Student: How does a binder grip a mostly helical surface where greasy side chains lie among polar ones? The target is the ATP-dependent protease HslVU (ClpYQ), ATPase subunit-like protein.

Target sequence: MNNDLFEKATRLNETLFEQFSKAAEMQMDAFRRYADVTMEQAQKVSEVRDLEGLKAVTGDQAETLKSLSEQFSNDWKAWQDYFNETREQVRKVFEKAPEPDATPAKTTPKAAK

Starting 67-residue minibinder: SPAEEARRAAELIVRNARRLRRLAEETIEREGLGEEEAEELREAVEEFIRIQFGYLGRFLFHAALSQ

Backbone model:
Amino acid sequence: MNNDLFEKATRLNETLFEQFSKAAEMQMDAFRRYADVTMEQAQKVSEVRDLEGLKAVTGDQAETLKSLSEQFSNDWKAWQDYFNETREQVRKVFEKAPEPDATPAKTTPKAAK
Amino acid sequence: SPAEEARRAAELIVRNARRLRRLAEETIEREGLGEEEAEELREAVEEFIRIQFGYLGRFLFHAALSQ
Repeated sequence: MNNDLFEKATRLNETLFEQFSKAAEMQMDAFRRYADVTMEQAQKVSEVRDLEGLKAVTGDQAETLKSLSEQFSNDWKAWQDYFNETREQVRKVFEKAPEPDATPAKTTPKAAK
Repeated sequence: SPAEEARRAAELIVRNARRLRRLAEETIEREGLGEEEAEELREAVEEFIRIQFGYLGRFLFHAALSQ
């Protein structure tokens, strides 16, 4: 019968659902990180009142640029890892080595069922 | 919702950019900054604003993907 093919189709569907769910979580986490940085910077700007404040806020540019660059690099790596993991999980559904129960020497009645 | 939060952030960043530019020019006049120091302050303000719009772009991108 086609039990093996049906099992592979079922496992593929479960794998794809898990990977889509993981991608959705990664998107929401990234959104929250960018939202937090954006609101933090906006709050700092709202507190600026004079030359000293202007110099302090604009003088933090190196740290802000570093934070943005690190977030972009981390996001890029996370998506690369996600796609590599998805590809490997799909490959494992279809590319299993045969179980040695196919040894020509002899099958047992259990092996028949 | 992510889309509404992104829109509100965009409005805040635009408002803050206008405020910073205005404050910089008022400060240059009030403090009597020399031409070189005034231009340095203007450039620092514009660079800071440019970074803020970088965050907004990422915010909008993620908000669009969350729909």

Tutor: It must cover the hydrophobic patches while accommodating their polar neighbors. Every structure and outcome here is computed, not measured. Each candidate makes replacements in the baseline, the best binder so far.

Student: Would p.Asn16Arg disrupt binding?

Tutor: Yes, predicted binding weakens. Asparagine hydrogen-bonds to the target's Ala42 backbone and touches its Val45; arginine only rests against Ala42. Contacts also disappear along the binder's second helix, so the longer side chain may disturb the fit.

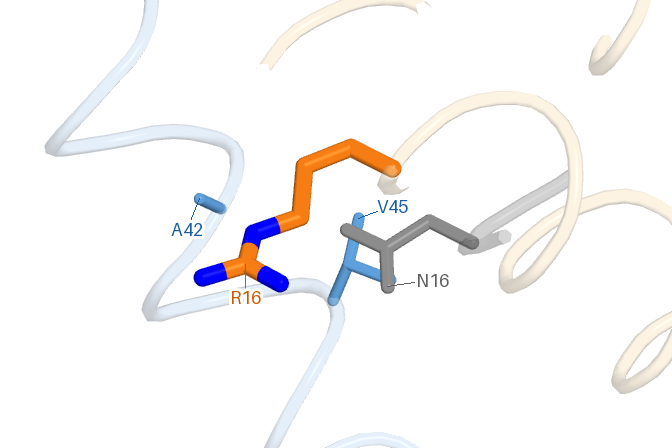
p.Asn16Arg beside target Ala42 and Val45, with the old side chain gray, the new orange and target residues blue. Throughout, dashed lines are the polar contacts of just the one model drawn; the text follows the consensus of the predictions, so the two can differ.

Student: If I introduce p.Arg58Phe, does binding go down?

Tutor: No, it is predicted to hold steady, and the baseline stays. Phenylalanine loses a hydrogen bond to target Tyr34 but still covers Tyr34, Leu68 and Phe72, suggesting that bond is dispensable.

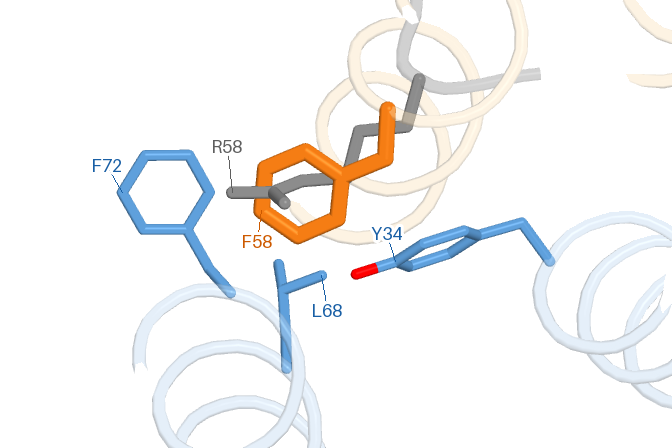
p.Arg58Phe with target Tyr34, Leu68 and Phe72.

Student: Does p.Arg19Trp/p.Val45Ile sacrifice binding strength?

Tutor: Yes, predicted strength falls sharply, and no reliable complex emerges. Binder Arg19 normally hydrogen-bonds to the backbone of target Val45 and Val48, while the binder's own Val45 hardly reaches the target. Losing those bonds is a plausible but unisolated cause.

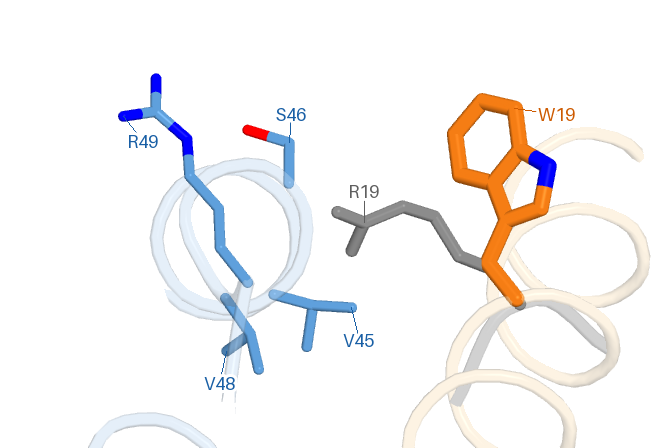
p.Arg19Trp overlaid on the earlier pose, near target Val45 and Val48.

Student: Would p.Leu12Tyr disrupt binding?

Tutor: Yes, modelled binding suffers. Leucine sits against target Met39 and Ala42, whereas tyrosine finds no lasting contact. Its larger, polar-tipped ring may fit this hydrophobic spot poorly.

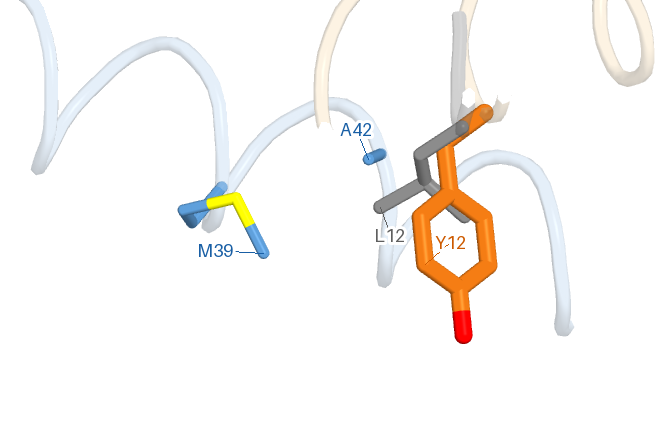
p.Leu12Tyr beside target Met39 and Ala42.

Student: With p.Asn16Val/p.Phe48Ser/p.Leu65Ser, does binding go down?

Tutor: Yes, predicted binding drops steeply, leaving the binder's placement uncertain. Baseline Phe48 covers target Val45, Val57 and Thr58, which little serine probably cannot do. Binder Asn16's backbone bond and Leu65's contact with target Gln27 are also at stake, so blame is unclear.

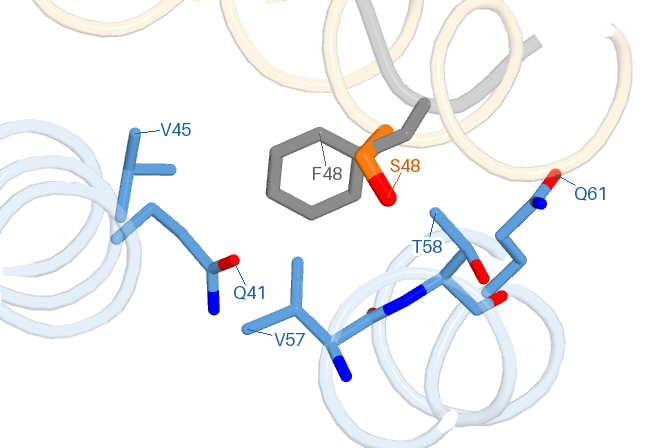
p.Phe48Ser overlaid on the earlier pose, near target Val45, Val57 and Thr58.

Student: Does p.Leu12Phe/p.Glu37Val/p.Tyr55Asn sacrifice strength?

Tutor: Yes, the computed loss is large, with no trustworthy pose. The replacements remove a salt bridge to target Lys55 and alter the side chains facing its Met39, Val37 and Leu68. Their effects cannot be separated.

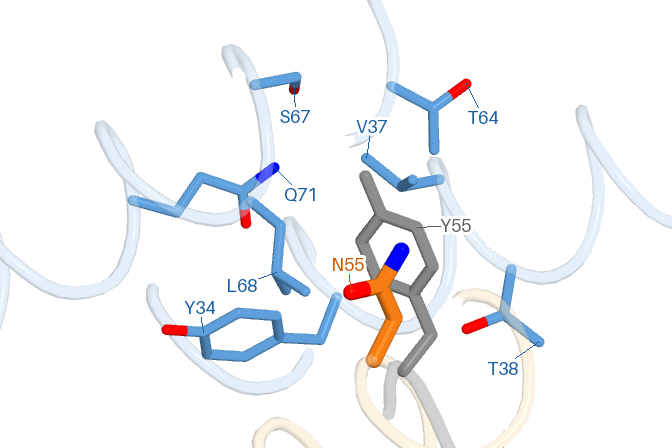
p.Tyr55Asn overlaid on the earlier pose, near target Val37, Thr64 and Leu68.

Student: Would p.His62Tyr/p.Ser66Leu disrupt binding?

Tutor: No, it enhances predicted binding, and both replacements enter the baseline. Tyrosine keeps histidine's packing on target Ala30, Phe31 and Tyr34, but hydrogen-bonds to Trp79 instead of Gln27. Leucine reaches target Gln27, Met28 and Phe31, where serine had no stable contact. Either could help by extending coverage.

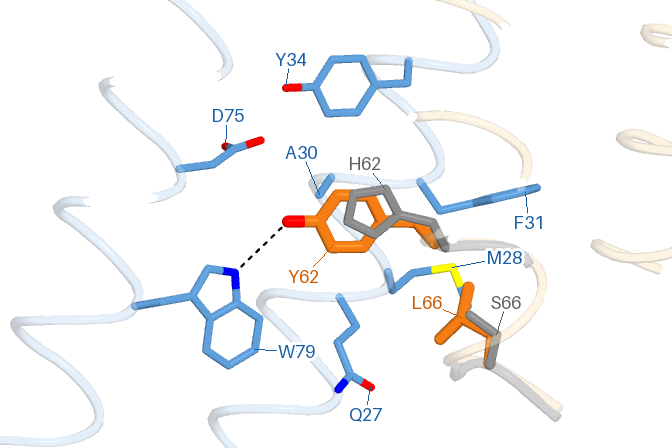
p.His62Tyr/p.Ser66Leu with target Gln27, Met28, Phe31 and Trp79.

Student: If I introduce p.Leu20Met/p.Glu47Asp/p.Leu66Tyr, does binding go down?

Tutor: Yes, it drops greatly in the prediction. Methionine adds target Leu54, but the shorter aspartate only grazes Gln61, and tyrosine keeps Met28 while losing Gln27 and Phe31. The lost packing may outweigh the gain.

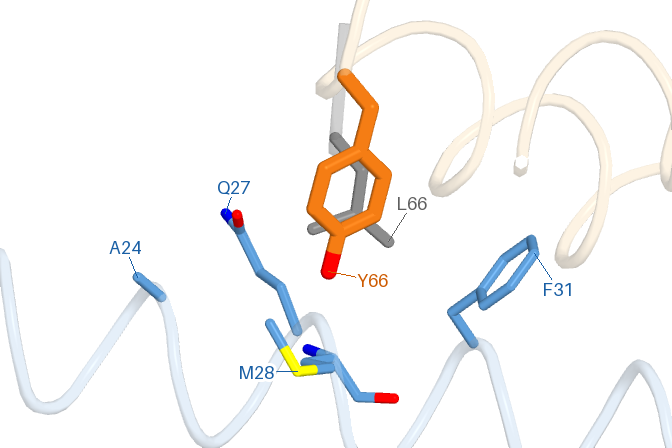
p.Leu66Tyr beside target Gln27, Met28 and Phe31.

Student: Does p.Arg19Val/p.Phe48Ile/p.Leu56His sacrifice strength?

Tutor: Yes, predicted strength plunges, and no convincing arrangement appears. Valine cannot reproduce arginine's bonds to the target backbone, isoleucine removes the ring lying on target Val45 and Val57, and histidine adds polarity near target Thr38. Any could contribute.

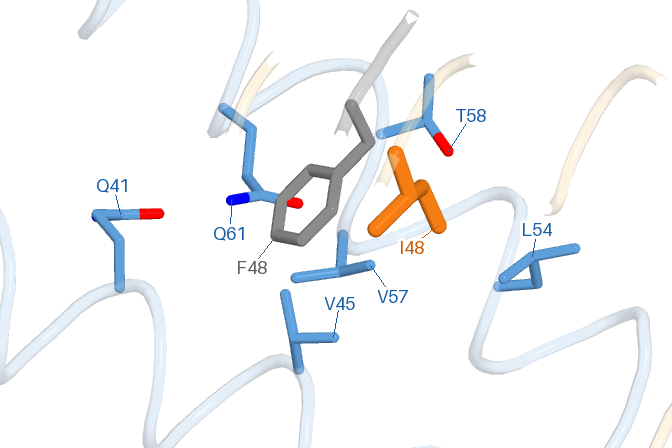
p.Phe48Ile with target Val45, Val57, Thr58 and Gln61.

Student: Would p.Thr27Ser/p.Tyr55Leu/p.Phe59Val disrupt binding?

Tutor: No, modelled binding improves, and all three are kept. Serine retains target Leu51 but loses Leu54. Leucine covers target Tyr34, Val37 and Thr38, giving up Thr64 and Leu68. Valine retains target Phe31, Tyr34 and Ala35. Binder Leu12 also gains target Met39, so smaller side chains may let the helices settle better.

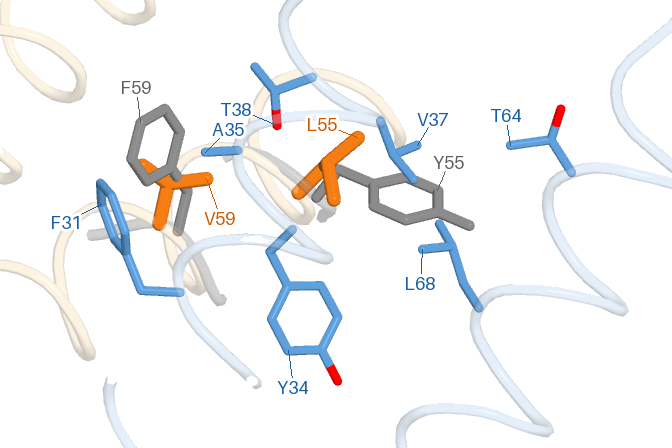
p.Tyr55Leu/p.Phe59Val with target Phe31, Tyr34, Val37 and Thr38.

Student: With p.Val59Tyr, does binding go down?

Tutor: Yes, it is predicted to drop. Tyrosine adds target Thr38 to valine's contacts, but binder Leu12 loses target Met39. A ring here may hinder packing elsewhere.

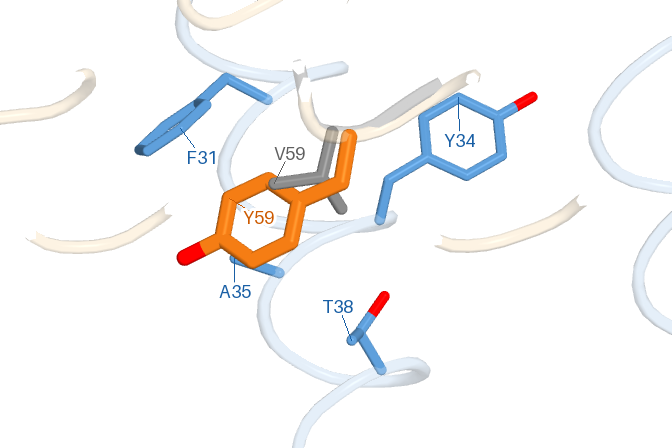
p.Val59Tyr beside target Phe31, Tyr34, Ala35 and Thr38.

Student: Does p.Arg19Ile/p.Leu20Trp/p.Leu23Ile sacrifice strength?

Tutor: Yes, computed strength declines. Tryptophan bonds to the target's Val45 backbone and spreads onto Val48, Leu54, Val57 and Thr58. However, binder Ile19 loses arginine's backbone bonds, and Ile23 trades target Val48 for Asp50. Broader contact apparently fails to compensate.

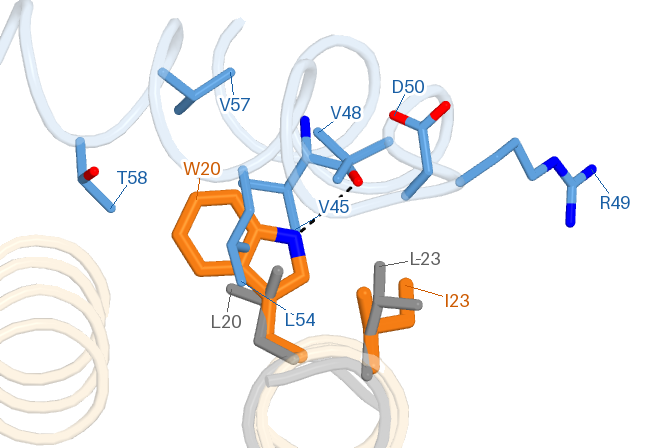
p.Leu20Trp/p.Leu23Ile with target Val45, Val48, Asp50 and Leu54.

Student: Would p.Leu55Asn disrupt binding?

Tutor: No, predicted binding looks undisturbed, though the baseline keeps leucine. Asparagine hydrogen-bonds to target Thr38 and the Tyr34 backbone and touches Leu68, perhaps offsetting the lost hydrophobic packing.

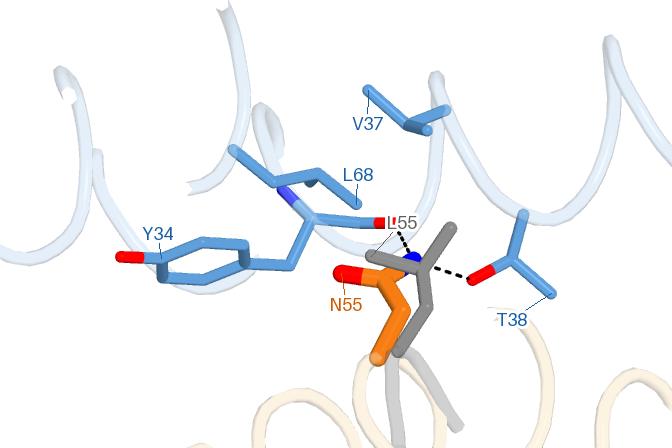
p.Leu55Asn with target Tyr34, Val37, Thr38 and Leu68.

Student: If I introduce p.Leu66Ile, does binding go down?

Tutor: No, it holds steady in the model, and leucine stays. Both similarly sized hydrophobic side chains cover target Gln27, Met28 and Phe31.

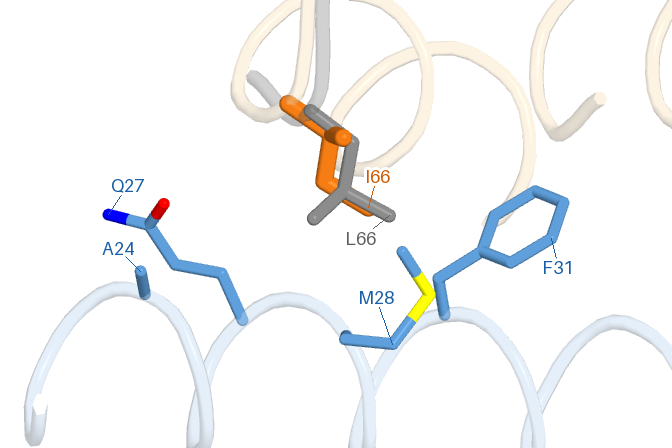
p.Leu66Ile beside target Gln27, Met28 and Phe31.

Student: Does p.Ile51Tyr/p.Tyr62His sacrifice strength?

Tutor: Yes, predicted strength falls. Binder position 51 shifts from target Gln61 and Leu65 to Thr64 and Leu68, while histidine bonds to target Gln27 instead of Trp79. Either change could be responsible.

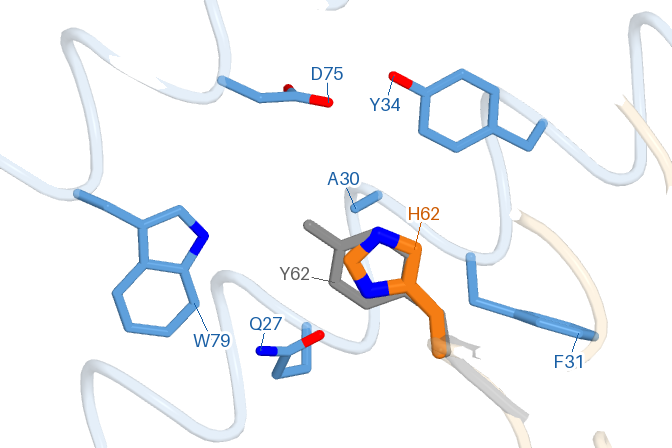
p.Tyr62His with target Gln27, Phe31, Tyr34 and Trp79.

Student: Would p.Asn16Ser disrupt binding?

Tutor: No, modelled binding is about the same, so asparagine remains. Serine still touches target Val45 without bonding to the Ala42 backbone, suggesting that compactness matters more than that bond.

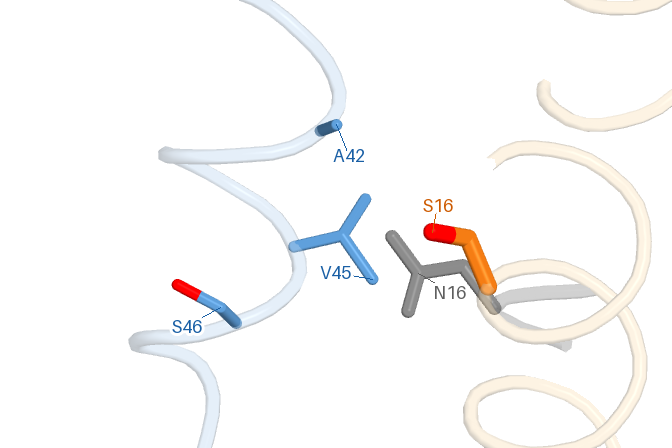
p.Asn16Ser beside target Ala42, Val45 and Ser46.

Student: With p.Asn16Ser/p.Leu20Phe/p.Leu23Tyr, does binding go down?

Tutor: Yes, it is expected to drop. Phenylalanine adds target Leu54 and Thr58, and tyrosine bonds to the target backbone at Arg49 and Asp50. But serine makes scant contact, and binder Arg19 loses both backbone bonds, perhaps displaced by the new rings.

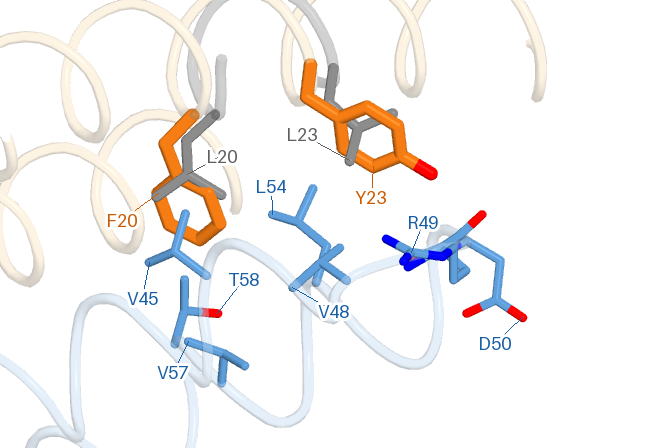
p.Leu20Phe/p.Leu23Tyr with target Val45, Arg49, Asp50 and Leu54.

Student: Does p.Arg58Ile sacrifice strength?

Tutor: No, predicted strength improves, making this the baseline. Isoleucine keeps target Tyr34 but loses Phe72. Binder Gln52 gains a hydrogen bond to target Gln41, while binder Asn16 loses its backbone bond. These contacts do not clearly explain the gain.

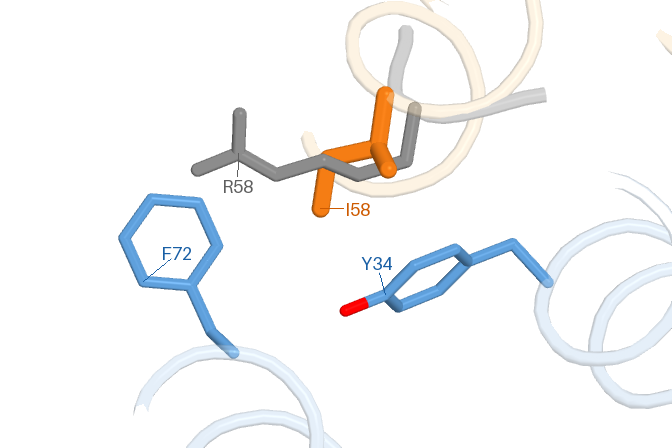
p.Arg58Ile beside target Tyr34 and Phe72.

Student: Which design is best overall?

Tutor: The one carrying p.Thr27Ser/p.Tyr55Leu/p.Arg58Ile/p.Phe59Val/p.His62Tyr/p.Ser66Leu. It is predicted to bind far better than the start, with a confidently modelled interface.

Its sequence: SPAEEARRAAELIVRNARRLRRLAEESIEREGLGEEEAEELREAVEEFIRIQFGLLGIVLFYAALLQ

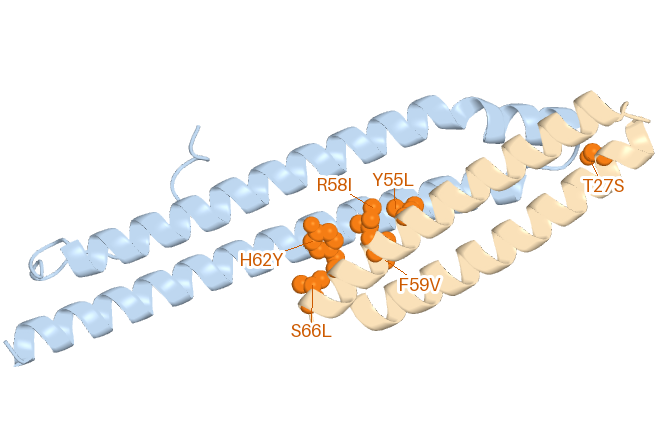
The final complex, with the target pale blue, the binder pale orange and changed side chains as orange spheres.

Student: What does this target want from a binder?

Tutor: The predictions favor a long hydrophobic face with a few polar anchors. Around target Phe31 and Tyr34, they favor aliphatic side chains at binder positions 58, 59 and 66, plus Tyr62 reaching target Trp79. Binder position 55 accepts leucine or hydrogen-bonding asparagine.

Further along, they favor keeping binder Leu12 against target Met39, binder Phe48 against target Val45 and Val57, and something compact at position 16. Binder Arg19 bonds to the target backbone, and binder Glu37 pairs with target Lys55, though neither they nor Phe48 are replaced alone.

They disfavor extra bulk at binder positions 12, 16 and 59 and, less certainly, rings at 20, 23, 51 and 66. A larger side chain can gain local contacts while costing others along the helices.